# Reshaping an antibody Fv against Gll1679

The target, the bacterial protein Gll1679: MSSFVLDCSIAICWCIEDEATPQTDALLERLRDEGAIVPPLWYFELGNVLLQAERRGRLNAAQVSARLGLIAELPISSDEGRAARALHETLLLARGEKLTLYDAAYLELAMRRALPIATKDSALRAAALRVGVDVLPP

The starting antibody Fv: VH: EVKLVESGGGLVKPGGSLKLSCAASGFTYNNPLMSWVRQTADKRLEWVASIYYDGSTDYSGSVKGRFTISRDIARNILYLQMSSLRSEDTAMYYCAREGSDFVYFGYWGQGTLVTVSA VL: DVVVTQTPLSLPVSLGDQASISCRSSQSLFESRGNNNLEWYLQKPGQSPKLLIYKVSNRASGVPDRFSGSGSGTDFTLKISRVEAEDLGVYYCFQEYGSSLTFGGGTKLEIK

Structure prediction before any mutation:
């Protein structure tokens, strides 16, 4: 069971302590209680963020492994196998909302599942509101 | 609130040396990514050097081998040691600190002017 | 090294006009997906640069919603929907591509 689509911009706040806010902390508790869903690309985006943090020395390799372990224990579901079937709709959203295809994948998933989207990305937040998808944090 | 104050600029002859300082305050963690960025008279901005969380450093090609970025973590001071100065190093030198979401230059000081002239 | 080209170099406008500034990179930011560090800065007369937009389209704290960023790959745009006098100054894009940290050459926004 999933209560929202999770963008990597929110998950960063859980992995990097000085990025955390009360609003993102509340979303982590909601995720623990109700679960979240992500497109498969989310895992590569999270990995890239952690790698960037390591390359900048913000986290060492052991700390990256610890963050991956914590994420693995969270009730996050993947929309695997469905992204290829949604490609046409994702392209239409990317064109119409002037999003990257990758950002549009999150919005397409939220629309198809009738779920709110949790994101800090301004373009994605604005596009979500235009197409009637609720945004978290409000 | 993050506050950055540069000092140490001045007039120096070609081939000379100068050390810039940036007093930093207003953070809850030490070792943020810090950078020097310079602005020449034509208003172009150029990244000069950065120092990362683990103390590793990176330099633009125009200053590598001549400039050294360092910091005193206990006093929250960022340094730029400049040597073998050239006329093209004349610029306003800004201290900058990372922002949220991996922003490189989230906070800027007011700058300190370095003039390299015969 | 990556070359970042801003156009126009100077942009005279009337107050209330829409303004559009282009930033073009010699290298695609495609492999920076999810960590796209394309940023916009504004330097008002007599001031230090200040962050305006980060990660292509995210407004920094306190930045009015008349500012918007967009783009992907090699082509990025900053738009101002209704120019106000306080928007005057020089705009810079900045990008990180690998170890290359590069500012665009700047676009001066001025009242004609």
């Amino acid at each position: 069971m999933s209560s929202f689509v999770l963008d990597c911009s929110i998950a960063i706040c859980w992995c990097i302590e000085d990025e955390a806010t009360p609003q993102t902390d509340a979303l982590l508790e909601r995720l623990r209680d109700e679960g979240a869903i992500v497109p498969p690309l989310w895992y590569f985006e999270l990995g890239n963020v952690l790698l960037q943090a390591e390359r900048r020395g913000r986290l060492n390799a052991a700390q990256v492994s610890a963050r991956l372990g914590l994420i693995a224990e969270l009730p996050i579901s993947s929309d695997e196998g469905r992204a290829a079937r949604a490609l046409h709709e994702t392209l239409l959203l990317a064109r119409g909302e002037k999003l990257t295809l990758y950002d549009a994948a999150y919005l397409e998933l939220a629309m198809r599942r009738a779920l709110p989207i949790a994101t800090k990305d301004s373009a994605l937040r604005a596009a979500a509101l235009r197409v009637g998808v609720d945004v978290l944090p409000p | 609130e993050v506050k950055l104050v540069e000092s140490g600029g001045g007039l120096v002859k070609p081939g000379g040396s100068l050390k810039l300082s940036c007093a930093a305050s207003g953070f809850t963690y030490n070792n943020p990514l810090m950078s020097w960025v310079r602005q020449t008279a034509d208003k172009r901005l150029e990244w000069v050097a950065s120092i990362y969380y683990d103390g590793s450093t990176d330099y633009s090609g125009s200053v590598k081998g001549r400039f050294t970025i360092s910091r005193d973590i206990a006093r929250n001071i960022l340094y730029l040691q400049m040597s073998s100065l050239r006329s093209e190093d004349t610029a306003m030198y800004y201290c900058a600190r990372e922002g949220s979401d991996f922003v490189y230059f989230g906070y800027w000081g007011q700058g300190t002017l370095v003039t390299v002239s015969a | 090294d990556v070359v970042v080209t801003q156009t126009p170099l100077s942009l005279p406008v009337s107050l209330g006009d829409q303004a559009s500034i282009s930033c073009r990179s010699s290298q695609s930011l495609f492999e920076s997906r999810g960590n796209n560090n394309l940023e916009w800065y504004l330097q008002k007369p007599g001031q230090s640069p200040k962050l305006l937009i980060y990660k292509v389209s995210n407004r920094a704290s306190g930045v009015p919603d008349r500012f918007s960023g967009s783009g992907s790959g090699t082509d990025f745009t900053l738009k101002i929907s209704r120019v106000e006098a306080e928007d005057l100054g020089v705009y810079y894009c900045f990008q990180e591509y690998g170890s290359s940290l590069t500012f665009g050459g700047g676009t001066k926004l001025e009242i004609k």

The site combined helical residues, including D18, E19, E45, Q52, R55 and R56, with loop residues such as G57, R58 and K120. Target residues appear without a prefix, while H: and L: mark the antibody's heavy and light chains, each numbered sequentially.

All structures and outcomes here were computed, and none was confirmed by experiment. We began with an Fv that could not be placed reliably on the target, and compared each candidate with the running best.

## L:E31D

Shortening this CDR-L1 acid scored below the starting design. Neither version had a dependable pose, so contacts offered no explanation.

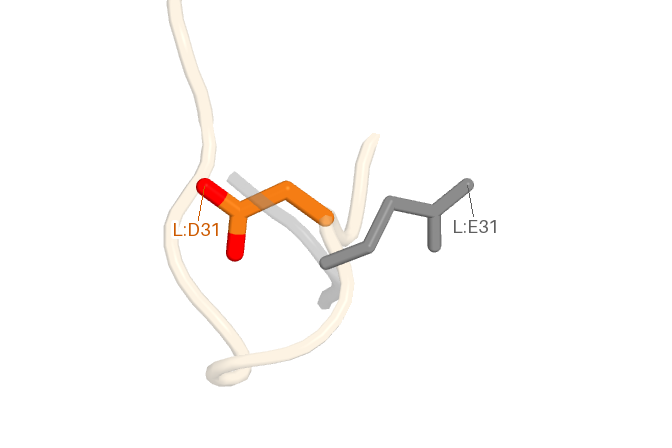
L:E31D is shown with no target residue close enough to draw; in close-ups, the old side chain is gray, the new one orange and target residues blue. Here and below, any dashes link polar atoms that lie close in one sampled model; some don't hold up in repeat predictions, and the text doesn't count them.

## H:S100R/H:Y104W

This CDR-H3 pair was predicted to be advantageous and became the running best. A defined pose emerged, with H:R100 lying against E19 and hydrogen-bonding to the backbone of D18 and E19, while H:W104 rested on R56. Arginine suits exposed backbone carbonyls, and an aromatic ring suits an arginine's flat face, so either replacement could have helped.

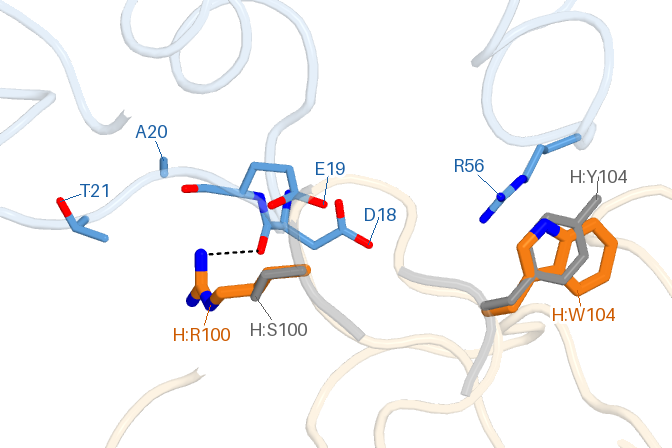
H:S100R/H:Y104W is shown with D18, E19, A20, T21 and R56.

## H:W104D/L:N58Y/L:E96D

Together, these replacements scored below the running best. H:D104 traded ring packing for a salt bridge with R56, and L:D96 kept its predecessor's bridge to that arginine. In CDR-L2, L:Y58 leaned on S9, K120 and D121 but gave up a hydrogen bond to the S122 backbone. Further contacts formed elsewhere, yet apparently did not compensate.

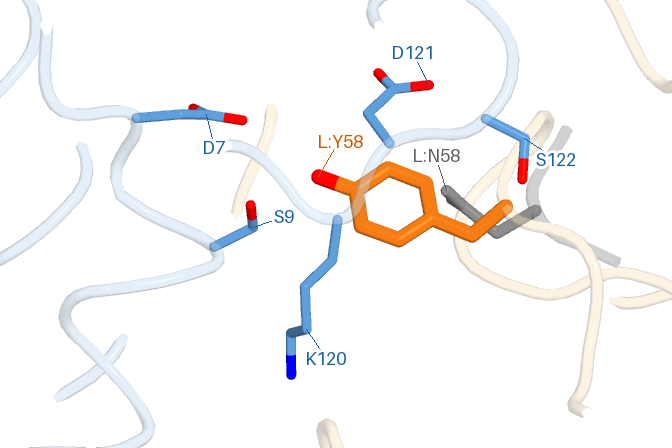
L:N58Y is shown with D7, S9, K120, D121 and S122.

## H:D54T

A threonine at this CDR-H2 position was predicted to be severely damaging, and the pose became uncertain. The aspartate had only grazed G57, hardly enough to explain the result. It may have supported the loop's shape.

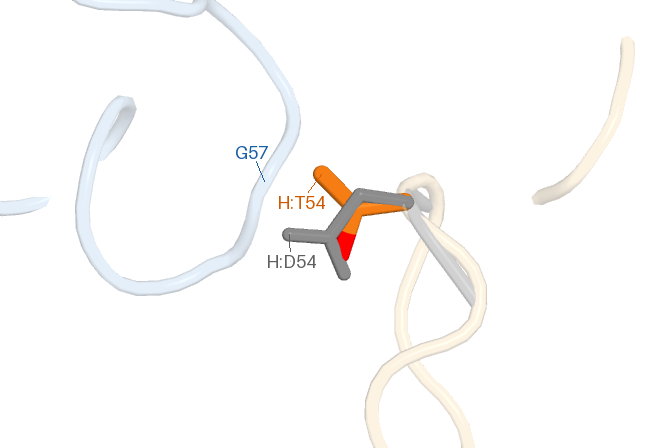
H:D54T is shown near G57, with the variant laid onto the earlier design's pose.

## H:Y52E/H:F102V/L:R33S

This candidate scored far below the running best and had no reliable placement. H:Y52 had rested against R56, and H:F102 had nestled among I16, V49, Q52, A53 and R56. L:R33 had formed salt bridges with D7, E45 and D103. Aromatic packing and charge pairing were removed together, so the blame could not be divided.

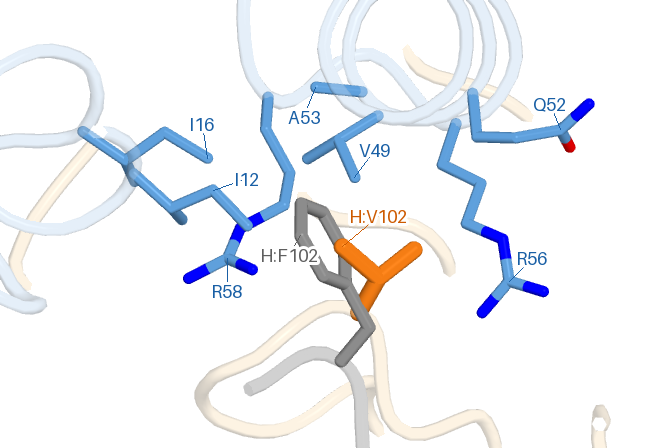
H:F102V is shown with I16, V49, Q52, A53 and R56.

## H:Y52Q/H:R100H

The predicted damage from this pair was large, and the docking was again unresolved. Glutamine removed the ring beside R56, while histidine probably lacked arginine's reach toward the D18 and E19 backbone. Either loss might have mattered.

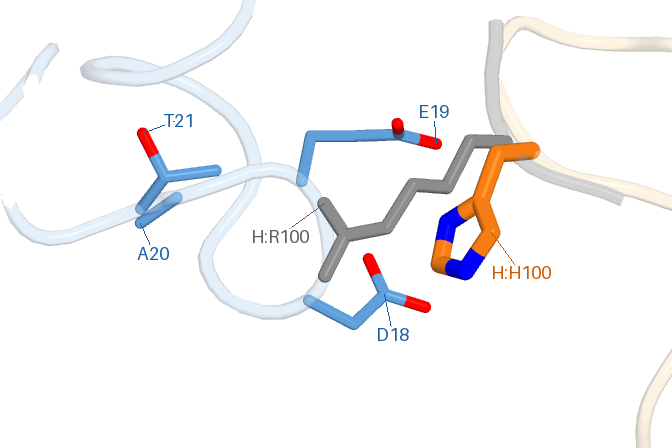
H:R100H is shown with D18, E19, A20 and T21.

## H:D101G

Removing this CDR-H3 side chain was predicted to be damaging. Glycine retained the backbone hydrogen bond to E19 and relieved a close approach of negative charges there. However, the salt bridge to K120 disappeared, as did the bond from H:R100 to the E19 backbone. The aspartate seemed to be worth its awkward neighbor.

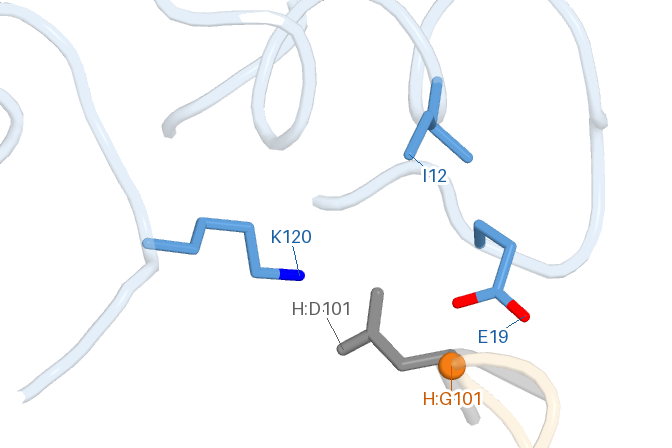
H:D101G is shown with I12, E19 and K120.

## H:Y29N

An asparagine in CDR-H1 scored above the running best and was carried forward. Where tyrosine had simply lain against D18, the amide hydrogen-bonded to it, plausibly a better match for an acid. Across the interface, L:S32 gained a hydrogen bond to N48.

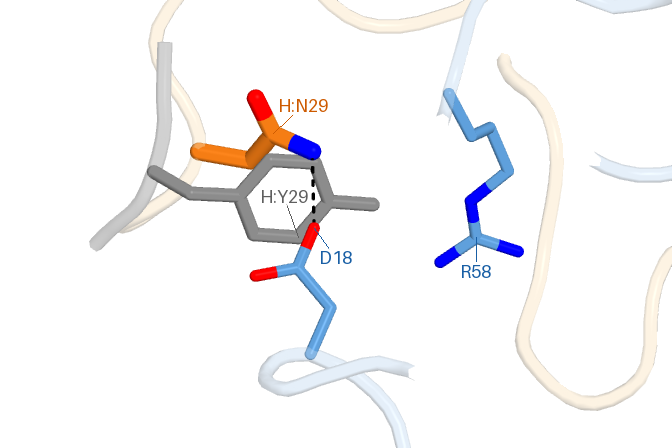
H:Y29N is shown with D18 and R58.

## L:E31D

On this newer background, the shorter acid scored below the running best. Neither residue touched the target consistently, but nearby L:N35 lost its packing against N48, suggesting an indirect effect through CDR-L1.

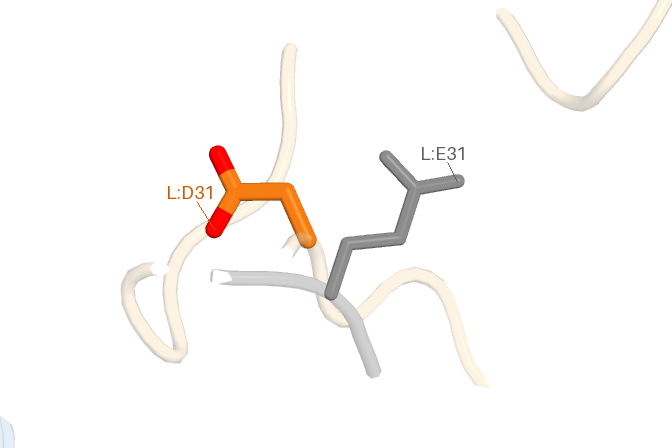
L:E31D is shown with no target residue within drawing range.

## H:R100M

Methionine here was predicted to be damaging. It still lay along E19 and removed a positive charge near K120, but could not donate arginine's hydrogen bonds to the target backbone. L:S32 and L:N35 also lost touch with N48. A long side chain alone appeared insufficient.

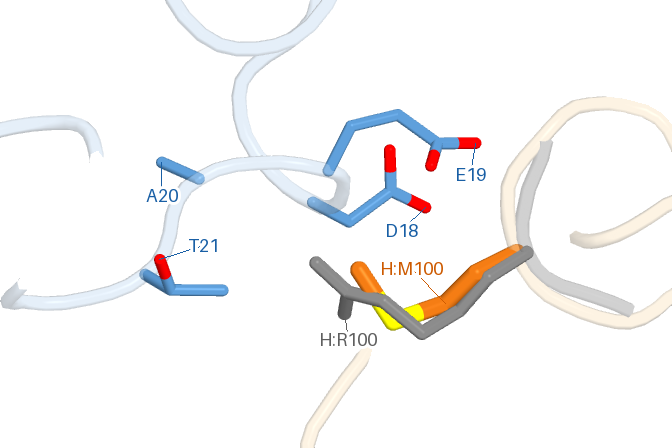
H:R100M is shown with D18, E19, A20 and T21.

## H:G99H/H:F102I

These CDR-H3 replacements scored far below the running best, leaving no trustworthy pose. H:G99 had just brushed E19, whereas H:F102 had fitted against V49, Q52, A53 and R56. Histidine may have crowded the loop, or branched isoleucine may have been a poor substitute for a flat ring.

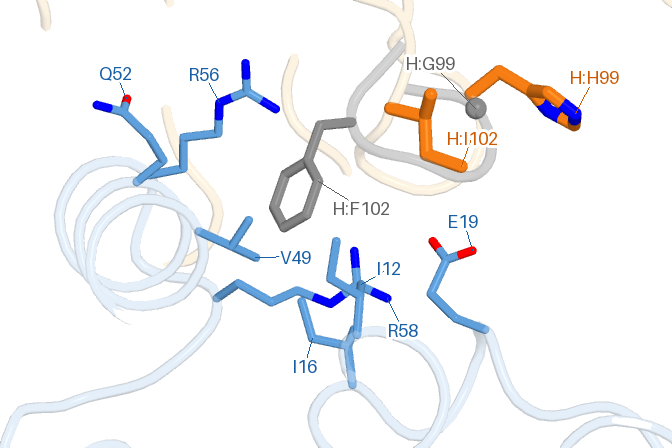
H:G99H/H:F102I is shown with I16, E19, V49, Q52 and R56.

## H:G99L

Leucine alone was predicted to be heavily damaging, and the Fv could no longer be positioned with confidence. Glycine's faint contact with E19 explained little. More likely, the loop needed its small size or backbone freedom, which could also account for the preceding result.

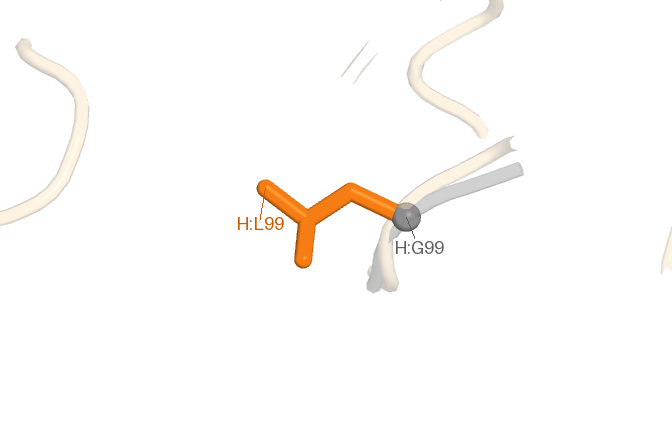
H:G99L is shown without target residues, none being close enough to draw.

## L:R59K

This conservative CDR-L2 replacement was predicted to be tolerated, scoring about level with the running best, and was not kept. Arginine had skimmed S122, while the lysine's backbone hydrogen-bonded to it. Meanwhile, L:S32 lost its bond to N48, perhaps offsetting any gain.

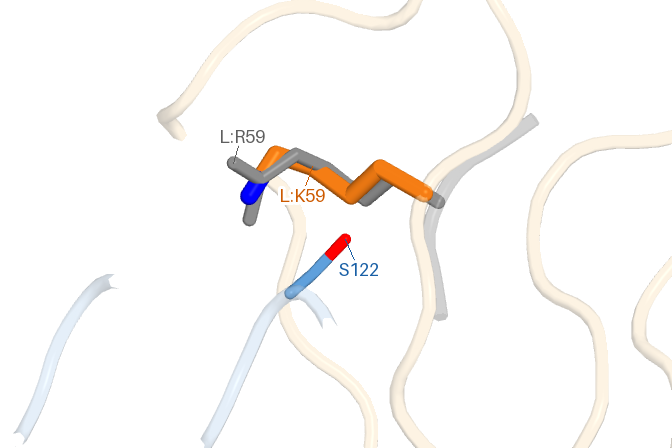
L:R59K is shown with S122.

## H:R100F

Phenylalanine scored below the running best. Like methionine, it preserved packing against E19 but sacrificed the hydrogen bonds to the D18 and E19 backbone. Neighboring H:D101 also lost both its K120 salt bridge and its unfavorable closeness to E19. Both nonpolar substitutes thus pointed to the value of arginine's polar tip.

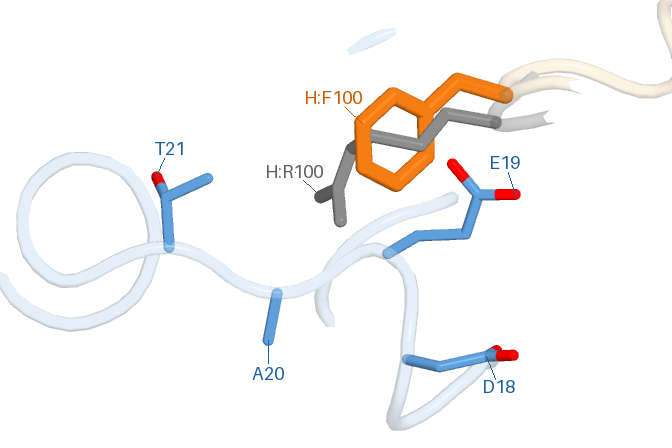
H:R100F is shown with D18, E19, A20 and T21.

## H:Y53D/L:N35G

The combination was predicted to be strongly damaging, with no convincing pose remaining. In CDR-H2, H:Y53 had made a backbone-to-backbone hydrogen bond with R56 and covered G57 and R58. L:N35 had rested against N48. Both side chains shrank and a charge was added, so the cause stayed ambiguous.

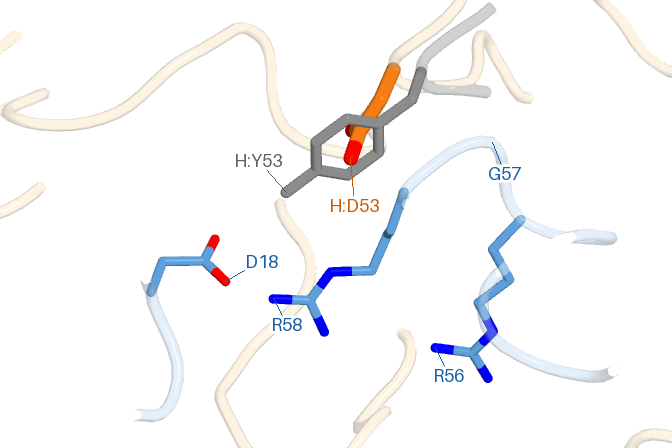
H:Y53D is shown with D18, R56, G57 and R58.

## H:P32F/H:Y53G/L:E31D

This trio scored above the running best, and all three replacements were carried forward. The CDR-H1 proline had made no lasting contact, but H:F32 lay against R58 and bonded backbone to backbone with R56. H:G53 gave up tyrosine's packing and paired with the backbone of both R55 and R56. H:N31 and H:D54 added main-chain bonds to R58 and R55, respectively, and H:Y52 gained contact with R55.

Replacing proline frees a backbone amide, and glycine allows a close approach, which may together explain this network. It came at the cost of contacts from H:W104 to R56, L:N35 to N48 and L:N37 to Q52. L:D31 still made no consistent contact and had been unfavorable alone, so its inclusion was no evidence of benefit.

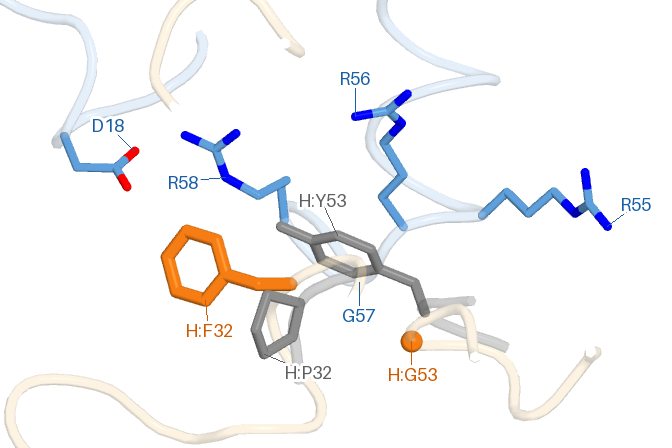
H:P32F/H:Y53G is shown with R55, R56, G57 and R58, with the earlier binder laid onto this candidate's pose.

## H:D58W/L:R33N

These two replacements were predicted to be damaging. H:D58 had been at the edge of R55, and tryptophan found no stable partner. L:N33 packed and hydrogen-bonded with N48, but surrendered arginine's salt bridge to E45. Although H:N29 regained its bond to D18 and H:N31 made new contacts with R58, the backbone pairing loosened at H:N31, H:F32 and H:G53. That loss or the missing salt bridge could have driven the decline.

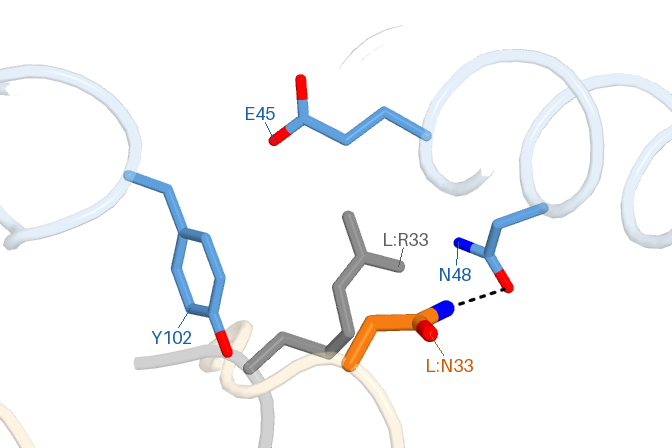
L:R33N is shown with E45, N48 and Y102.

## The resulting design

The overall best carried H:Y29N/H:P32F/H:Y53G/H:S100R/H:Y104W/L:E31D. It scored far above the start, although its predicted interface was only moderately confident.

Its sequences: VH: EVKLVESGGGLVKPGGSLKLSCAASGFTNNNFLMSWVRQTADKRLEWVASIYGDGSTDYSGSVKGRFTISRDIARNILYLQMSSLRSEDTAMYYCAREGRDFVWFGYWGQGTLVTVSA VL: DVVVTQTPLSLPVSLGDQASISCRSSQSLFDSRGNNNLEWYLQKPGQSPKLLIYKVSNRASGVPDRFSGSGSGTDFTLKISRVEAEDLGVYYCFQEYGSSLTFGGGTKLEIK

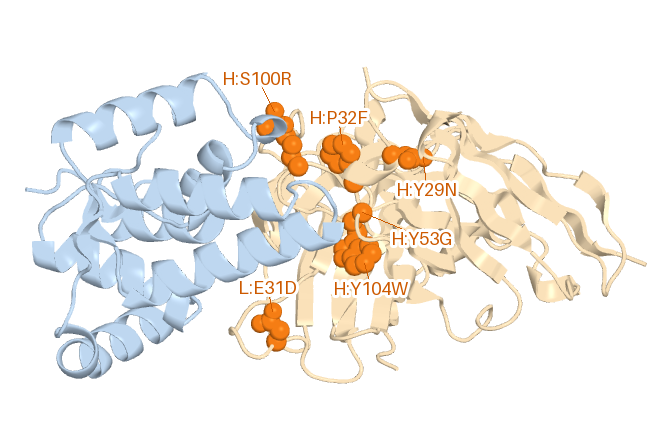
The whole final complex is shown with the target pale blue, the binder pale orange and side chains that differ from the start as orange spheres.

## What this target wants

The predictions favored a close embrace of R55 through R58, using the backbones of H:N31, H:F32, H:G53 and H:D54. Around those bonds, H:F32 and H:Y52 supplied aromatic packing, and H:E98 supplied an acid for R56 and R58. H:F102 covered the patch around I16, V49 and A53, though its contribution was never isolated.

Elsewhere, the models favored arginine at H:100 for the D18 and E19 backbone, and aspartate at H:101 for K120. L:R33 paired with E45, and the small polar L:S57 and L:N58 hydrogen-bonded around D121 and S122. H:N29 helped when introduced, but its D18 bond did not persist in the final pose.

The predictions argued against nonpolar residues at H:100, bulk at H:99, glycine at H:101 and threonine at H:54. The results at H:99 and H:54 carried a broader lesson: a residue that scarcely meets the target may still be essential to the modelled fit.